The target is a DUF1844 domain-containing protein from Actinomycetota, and the sequence shown may be only one domain of it.

Target sequence: MSSFWTPSGEHEISRDSGDAPPPNPVPDFNGETDVDPETSAAMEQQLREAQDQLLSVPAGQIVANHVIGLFELAALHLRVDPPNLDEARLPIDAMGVLVEQLGDQLSEHQTLAAALQQIRLAYVEVQNEVLGDSDEEISD

The binder is a 64-residue miniprotein, and its starting sequence is the first parent sequence.

Starting binder: RRSRREEPLDAVDAFLEMLRIIRLRRQGDPDAREIAEELIRSWRRSGSRELAHPASLLRDPLRQ

Computed backbone of the complex, before any changes:
């Protein structure tokens, strides 16, 4: 295997030029030309890290994050003035279905169940004020 | 802004913040502990009994 078939050659090598750079056989200007390998390595590493991060998250956590989003939406609608009971009801009902049907499959199920109980209570109290004319507040 | 139904909605907001902090802790966010402590301190200063349950859940680091 005469890798030199490179006499040269061409490539190469050369001292023909006294101080000139070597000719071009080749392959690898490793010592002189800066190729930017970091760009390729950085992209590959970033992709790998993103994939590992997604794969490392249990589905029960992802679904629980969506349940938290439903809770946030409902709370926002109950908080506005005047409250938007119709738009709060759907996310509360959806949260209830997910919490009650999925149970311990949801990360933080106990906390989500407590939150559901609280926002259902808040919904009823907001509803009572809107429909019952809280200006006639009856302090029982 | 204060409203006549402030107490139930304050509890809902406390649960909302607790759930956000739990997610941040699970992600390893270093700010989550400081945020949680600030919220617990604020809830204690308010004196609201409806915030006691969320504060108890936020102090439980073994939830997994």
């Amino acid at each position: 295997m005469s890798s030199f078939w490179t006499p040269s050659g061409e490539h190469e090598i050369s001292r023909d030029s006294g101080d000139a750079p070597p000719p071009n056989p080749v392959p690898d200007f490793n010592g002189e030309t800066d190729v930017d390998p970091e760009t390729s390595a950085a992209m590959e590493q970033q992709l790998r890290e993103a994939q590992d991060q997604l794969l490392s998250v249990p589905a029960g956590q992802i679904v629980a994050n969506h349940v938290i989003g439903l809770f946030e939406l409902a709370a926002l609608h109950l908080r506005v003035d005047p409250p938007n009971l119709d738009e709060a009801r759907l996310p509360i009902d959806a949260m209830g279905v997910l919490v009650e049907q999925l149970g311990d499959q949801l990360s933080e199920h106990q906390t989500l169940a407590a939150a559901l109980q609280q926002i259902r209570l808040a919904y009823v109290e907001v509803q009572n004020e809107v429909l019952g004319d809280s200006d006639e507040e009856i302090s029982d | 802004r204060r409203s006549r139904r402030e107490e139930p909605l304050d509890a809902v907001d406390a649960f909302l913040e607790m759930l956000r902090i739990i997610r941040l802790r699970r992600q390893g966010d270093p700010d989550a502990r400081e945020i949680a402590e600030e919220l617990i301190r604020s809830w204690r200063r308010s004196g609201s009994r409806e915030l006691a349950h969320p504060a108890s859940l936020l102090r439980d680091p073994l939830r997994q």

Let's look at the site first. Helix 1 of the binder lies across two helical stretches of the target. In the middle, the binder's V12, F15 and L19 cover a largely nonpolar patch built from the target's I68, F71, A75, T111, L112, A114, A115 and I119. Charges surround it. The binder's D10 and D13 pair with the target's R79, R20 pairs with E72, R26 with E108 in a loop, and R5 with E129. Every structure and every binding outcome here is computed, not measured, so whether any of these designs really binds is unknown. Each variant is compared with the parent sequence, meaning the best design so far.

Does L19V strengthen the binding of the binder to the target?

Prediction: No, binding gets weaker. L19 sits in the middle of helix 1, where it rests against the target's I68, F71, T111 and L112. The model does not settle on a placement for V19, so its new contacts are unknown. A likely reason is size: valine is shorter than leucine and fills less of a nonpolar patch. The parent sequence stays as it was.

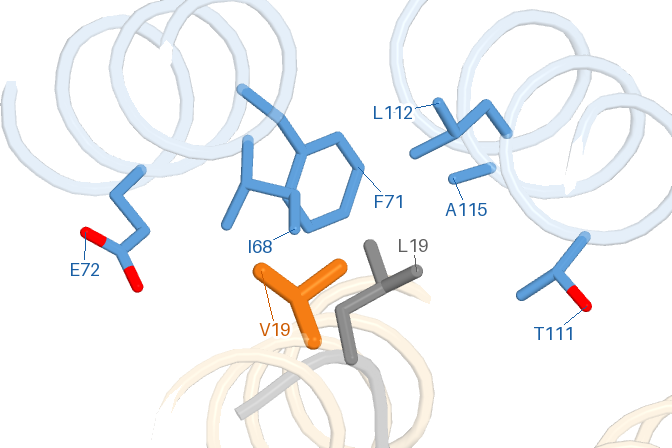
Close-up of L19V, with the old side chain in gray, the new one in orange, and the target's I68, F71, T111 and L112 in blue. Each close-up shows one of several predicted models, with close polar atoms joined by dashes; the description keeps to bonds found in a majority of the models.

If we swap in the P8I, R20A variant, does the binder hold onto the target any differently?

Prediction: Not really; same as before. P8 is near the start of helix 1, against the target's A122 and E125, and I8 keeps both contacts. The hydrogen bond from the backbone at position 8 to Q118 disappears. Further along, R20 gives up its salt bridge with E72, and A20 reaches nothing steadily. Meanwhile the binder's R5 gains a hydrogen bond to the backbone of L78, which may offset some of the loss. The parent sequence is kept.

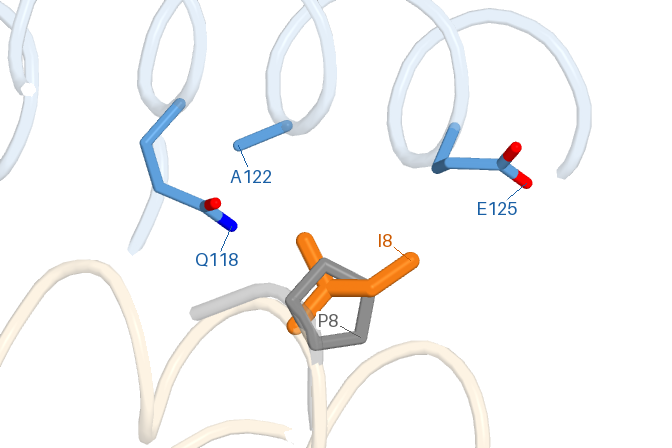
Close-up of P8I beside the target's Q118, A122 and E125.

Relative to the parent sequence, would F15Y be expected to raise or lower binding to the target?

Prediction: Raise it, most likely. F15 lies at the center of helix 1, on the target's F71, A114, A115 and Q118, and Y15 touches exactly the same residues. The mutation keeps the aromatic ring and adds a hydroxyl, and that polar group may suit a patch that includes Q118. The contacts alone do not settle the matter. F15Y is carried forward in a new parent sequence.

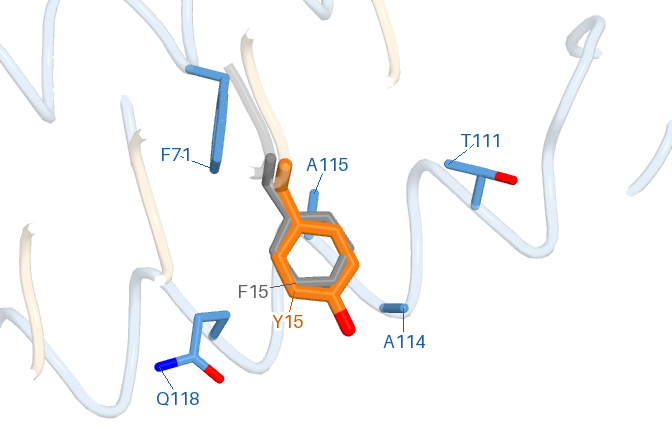
Close-up of F15Y against the target's F71, A114, A115 and Q118.

Does L19V, now placed beside Y15, strengthen the binding of the binder to the target?

Prediction: No, binding gets weaker. In this parent sequence L19 lies on the target's I68, T111 and L112, and once more V19 has no placement we can trust. The change at position 15 does not rescue the mutation. The same inference fits: the smaller side chain probably covers too little nonpolar surface. L19 stays.

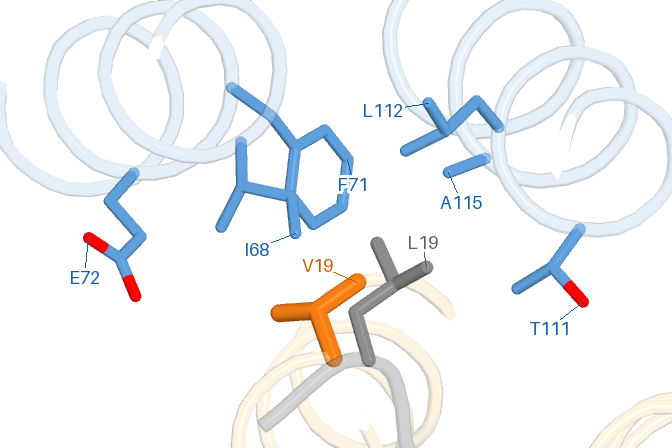
Close-up of L19V in the Y15 background, with the target's I68, T111 and L112.

If we swap in the R4S, R26V variant, does the binder hold onto the target any differently?

Prediction: Not really; same as before. These residues sit at opposite ends of helix 1. R4 touches the target's E129, and S4 makes no steady contact. R26 touches Q61 and pairs with E108, while V26 keeps only Q61. Other contacts shift too: the binder's L16 reaches A75 and R23 hydrogen-bonds to N65, but D10 loses its salt bridge with R79. Perhaps these gains and losses roughly cancel. The parent sequence does not change.

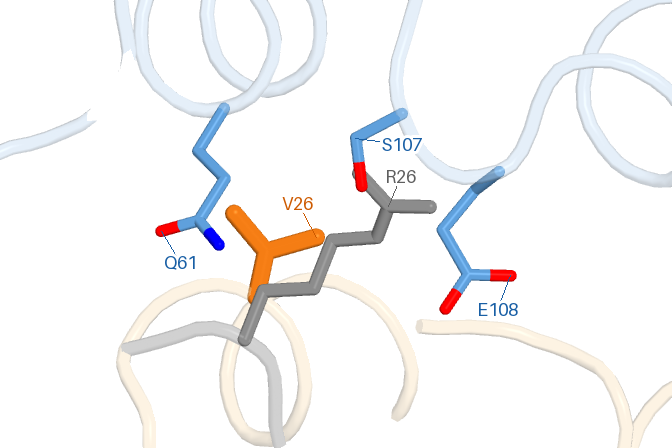
Close-up of R26V near the target's Q61, S107 and E108, with the old binder laid onto the new pose.

Relative to the parent sequence, would R5L, L9Y, Y15E and R26P together be expected to raise or lower binding to the target?

Prediction: Lower it, most likely, and by a large margin. All four residues belong to helix 1. R5 touches the target's P83, V126 and E129, L9 touches L78 and R79, Y15 covers F71 and the alanines, and R26 pairs with E108. None of the replacements has a reliable placement. Y15E puts a negative charge where an aromatic ring had faced mostly nonpolar residues, a plausible cost, but the four mutations cannot be separated. None is kept.

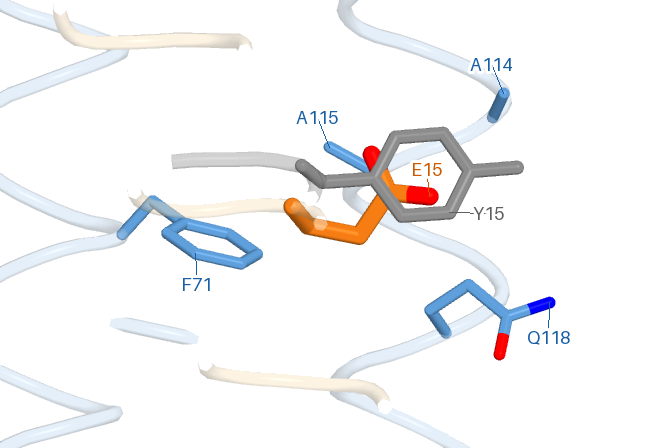
Close-up of Y15E near the target's F71, A114, A115 and Q118.

Does L16N strengthen the binding of the binder to the target?

Prediction: No, binding stays about the same. L16 is in mid-helix 1, on the target's F71 and E72, and N16 still touches F71. Around it, the binder's R20 loses its salt bridge with E72, and L19 loses T111 and L112, while L9 gains V126. With so much lost, the contacts do not explain why the prediction holds steady. The parent sequence keeps L16.

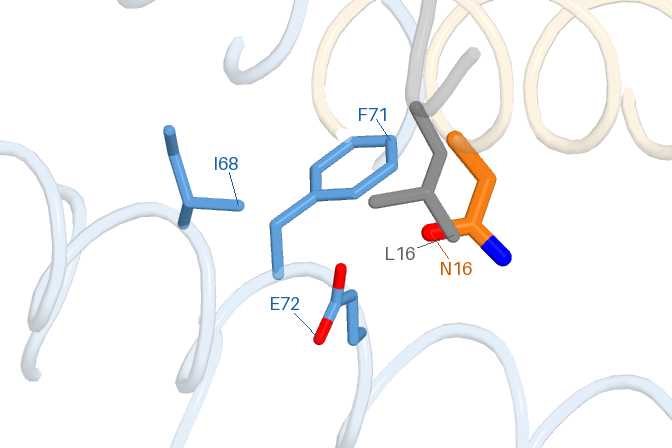
Close-up of L16N near the target's I68, F71 and E72.

If we swap in the L9Q, L19I variant, does the binder hold onto the target any differently?

Prediction: Yes, it loses hold, and badly. L9, toward the start of helix 1, lies on the target's L78 and R79. L19 lies on I68, T111 and L112. Neither Q9 nor I19 has a dependable placement. Glutamine swaps a nonpolar side chain for a polar one beside L78, which may hurt, though the pair does not tell us which mutation matters more. Both leucines stay.

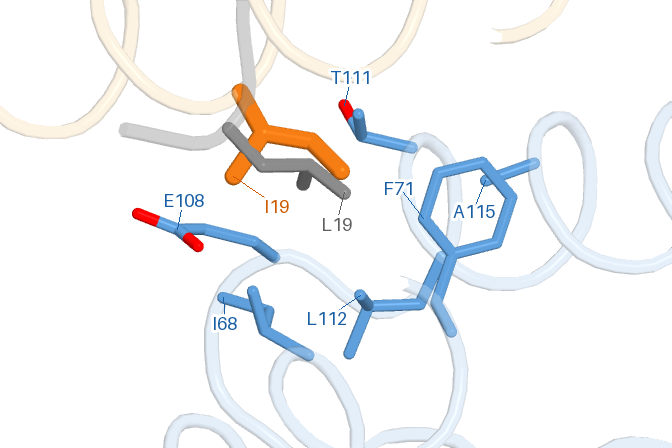
Close-up of L19I near the target's I68, F71, T111 and L112.

Relative to the parent sequence, would D13N with Y15R be expected to raise or lower binding to the target?

Prediction: Lower it, most likely, and by a large margin. In helix 1, D13 forms a salt bridge with the target's R79, and Y15 covers F71, A114, A115 and Q118. The model places neither N13 nor R15 with confidence. Asparagine has no charge to pair with R79, which is one possible cost, but the two mutations come together and the blame cannot be divided. The parent sequence remains.

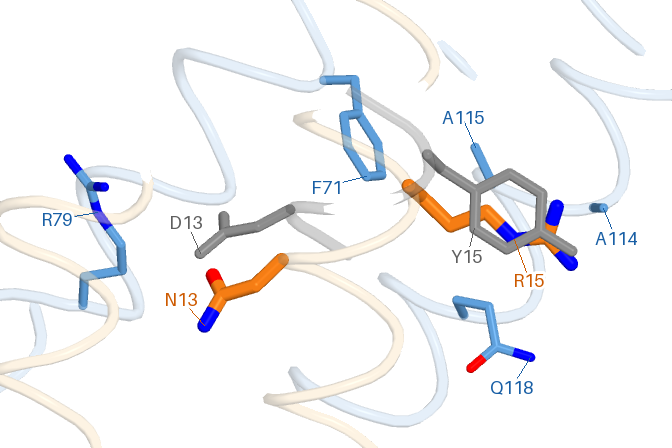
Close-up of D13N and Y15R near the target's F71, R79, A114, A115 and Q118.

Does the P8S, L19F variant strengthen the binding of the binder to the target?

Prediction: Yes, it strengthens binding. S8 touches the target's A122 and E125, just as P8 does. F19 keeps L19's contacts with I68, T111 and L112 and adds F71 and A115. The binder's R20 loses its salt bridge with E72, yet the prediction still improves. The larger aromatic side chain probably covers more of the nonpolar patch, although P8S arrives with it and may contribute. Both mutations enter the new parent sequence.

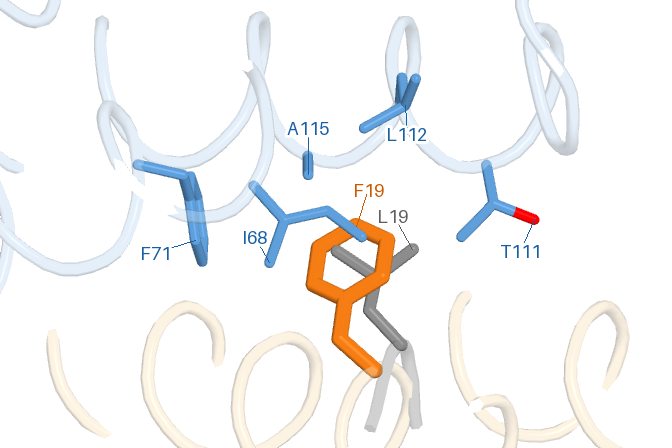
Close-up of L19F on the target's I68, F71, T111, L112 and A115.

If we swap in the L9F variant, does the binder hold onto the target any differently?

Prediction: Not really; same as before. L9 now makes only marginal contact with the target's L78, R79, A122 and V126. F9 sits more firmly on L78, R79 and V126. Both side chains are nonpolar, which may be why the site accepts either, but the firmer contact brings no predicted gain. L9 is retained.

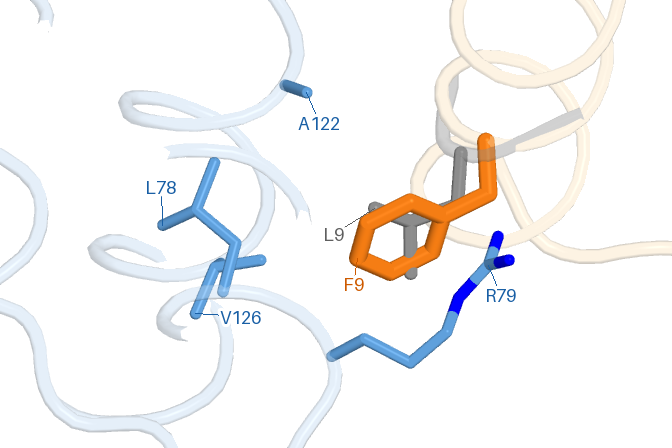
Close-up of L9F near the target's L78, R79, A122 and V126.

Relative to the parent sequence, would R4Y be expected to raise or lower binding to the target?

Prediction: Neither; it would likely leave binding unchanged. R4, at the start of helix 1, lies against the target's E125, and Y4 does the same. Tyrosine gives up arginine's positive charge next to an acidic residue, so that charge is probably not critical here. R4 remains in the parent sequence.

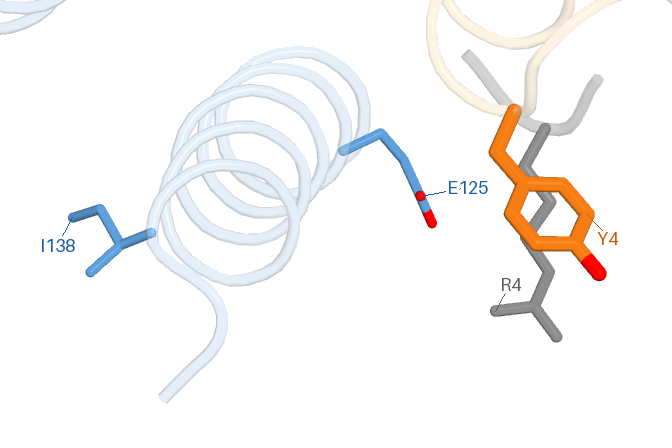
Close-up of R4Y near the target's E125 and I138.

Does R5A strengthen the binding of the binder to the target?

Prediction: Yes, it strengthens binding. R5, one residue further along helix 1, touches the target's V126 and E129. A5 touches both and E125 as well, and the neighboring L9 settles on L78. Losing a positive charge beside acidic residues might sound costly, but a small nonpolar side chain may suit V126 better. This mutation stands alone, so the predicted gain belongs to it. R5A joins the parent sequence.

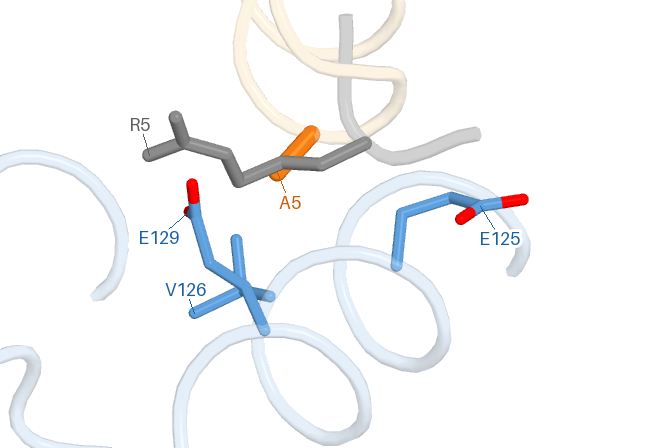
Close-up of R5A beside the target's E125, V126 and E129.

If we swap in the D31N variant, does the binder hold onto the target any differently?

Prediction: Not really; same as before. D31 is in helix 2, away from the interface, and neither it nor N31 makes steady contact with the target. The mutation removes a negative charge, but at this distance the charge probably matters little. D31 stays.

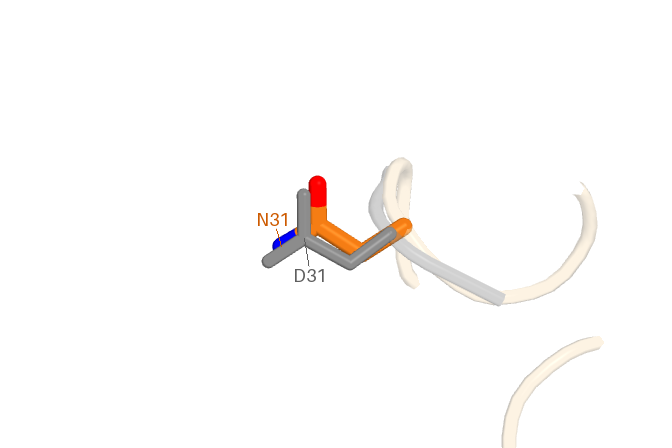
Close-up of D31N, with no target residue close enough to be drawn.

Relative to the parent sequence, would E50R with S56R be expected to raise or lower binding to the target?

Prediction: Raise it, most likely. Both residues are in helix 3, and neither E50 nor S56 contacts the target steadily. R50 comes just within reach of the target's Q118 and L121, while R56 still touches nothing. Elsewhere, the binder's R26 gains a hydrogen bond to N65. Replacing a negative charge with a positive one near the target's acidic E125 may help, but the two mutations are not tested apart. Both are carried forward.

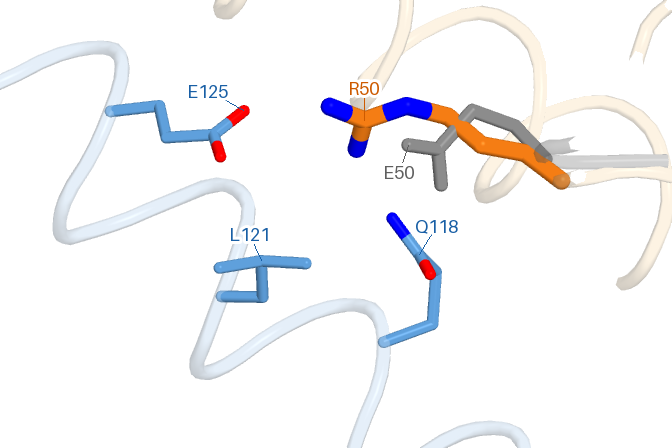
Close-up of E50R near the target's Q118, L121 and E125.

Does the M18L, I21V variant strengthen the binding of the binder to the target?

Prediction: Yes, it strengthens binding. In helix 1, M18 touches the target's T111, and so does L18. Neither I21 nor V21 has a steady target contact. The only other change is a loss, as the binder's Y15 no longer touches T111. The contacts therefore do not explain the gain, and we cannot assign it to either mutation. Both enter the parent sequence.

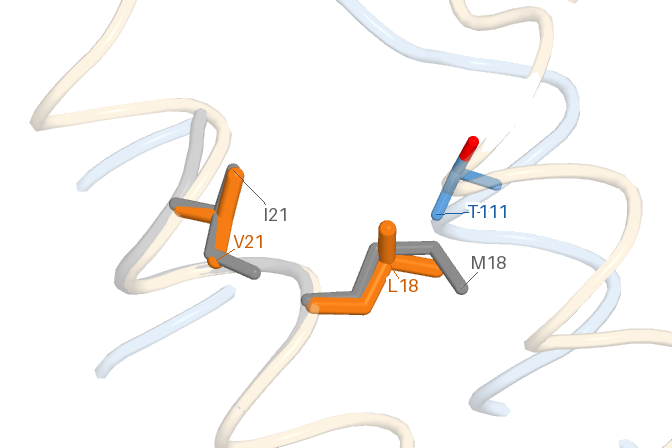
Close-up of M18L and I21V, with the target's T111.

If we swap in the L16I, A36G, H53E, R63D variant, does the binder hold onto the target any differently?

Prediction: Yes, it holds on better. I16 keeps L16's place on the target's F71 and E72. In helix 2, position 36 touches nothing before or after. In helix 3, position 53 only grazes A114 either way, and position 63 stays clear of the target. Y15 regains T111, while F19 loses F71. These contacts give no clear reason for the gain, and no single mutation can claim it. All four are carried forward.

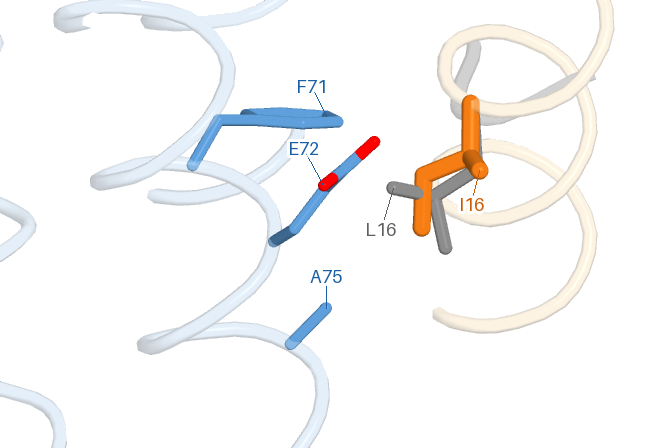
Close-up of L16I near the target's F71, E72 and A75.

Relative to the parent sequence, would R26A be expected to raise or lower binding to the target?

Prediction: Neither; it would likely leave binding unchanged. R26, near the end of helix 1, touches the target's Q61 and forms a salt bridge with E108. A26 loses that salt bridge and only brushes Q61. The charge pair probably adds little here, perhaps because it is exposed to water. R26 stays in the parent sequence.

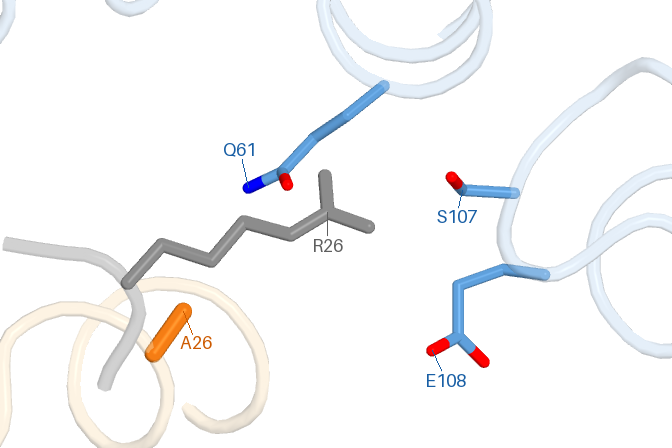
Close-up of R26A near the target's Q61, S107 and E108.

Does the R4Q, L57M variant strengthen the binding of the binder to the target?

Prediction: No, binding stays about the same. Q4 makes a looser contact with the target's E125 than R4 does. In helix 3, L57 touches Q110 and T111, while M57 keeps only Q110. The binder's F19 regains F71, which may balance these small losses. The parent sequence is unchanged.

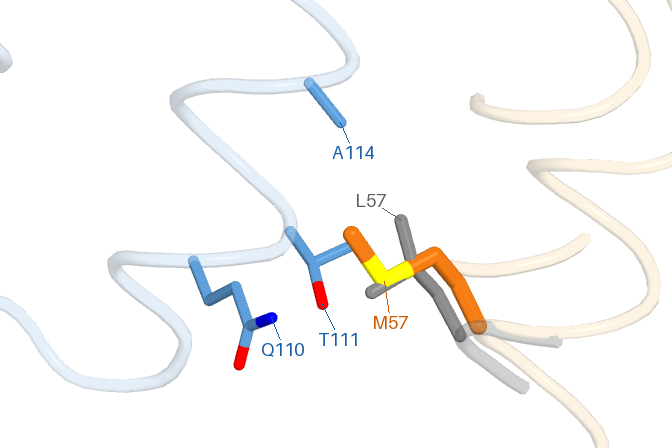
Close-up of L57M near the target's Q110, T111 and A114.

That leaves the parent sequence from the L16I, A36G, H53E, R63D variant as the overall best, and it is predicted to bind far better than the starting design.

Final binder: RRSRAEESLDAVDAYIELFRVIRLRRQGDPDAREIGEELIRSWRRSGSRRLAEPARLLRDPLDQ

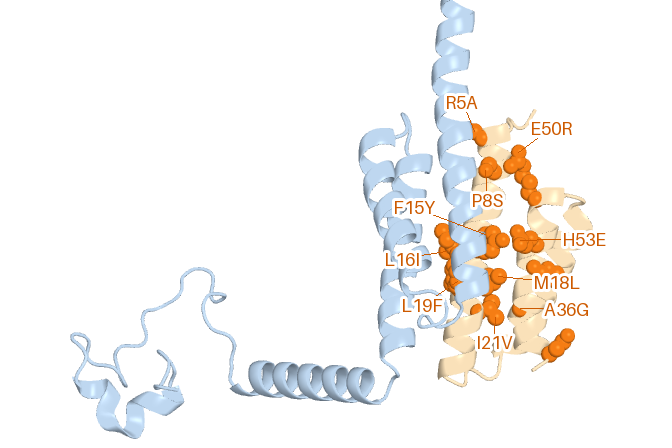
The whole final complex, with the target in pale blue, the binder in pale orange, and the side chains that differ from the start as orange spheres.

So what does this target want from a binder? The predictions favor a helix whose central face is nonpolar and aromatic. Position 15 carries much of it: tyrosine beats phenylalanine in a clean comparison, and the variants with glutamate or arginine there fare far worse, though always alongside other mutations. Position 19 wants a large nonpolar side chain over the target's I68, T111 and L112. Valine fails twice on its own, isoleucine fails alongside L9Q, and phenylalanine succeeds alongside P8S.

At position 9, leucine and phenylalanine are predicted to serve equally well against L78, R79 and V126, while glutamine and tyrosine appear only in failed combinations. Position 5 favors small alanine over arginine, even with acidic residues nearby. Position 16 is more forgiving: asparagine changes little, and isoleucine arrives within a successful group.

Charge calls for more care. Aspartates at 10 and 13 face the target's R79 in the final model, and keeping them looks sensible, although D10 is never mutated and D13N is tested only with Y15R. Arginine at 50 pairs with E125 in the final model, but its benefit is never separated from that of S56R. At position 26, by contrast, alanine alone matches arginine, so a salt bridge to E108 does not seem essential. Position 4 also tolerates a range of side chains.

What the predictions advise against, then, is shortening the side chain at 19 to valine, or placing a charge at 15. They also warn against counting every salt bridge as a gain, since several mutations here remove one at no predicted cost.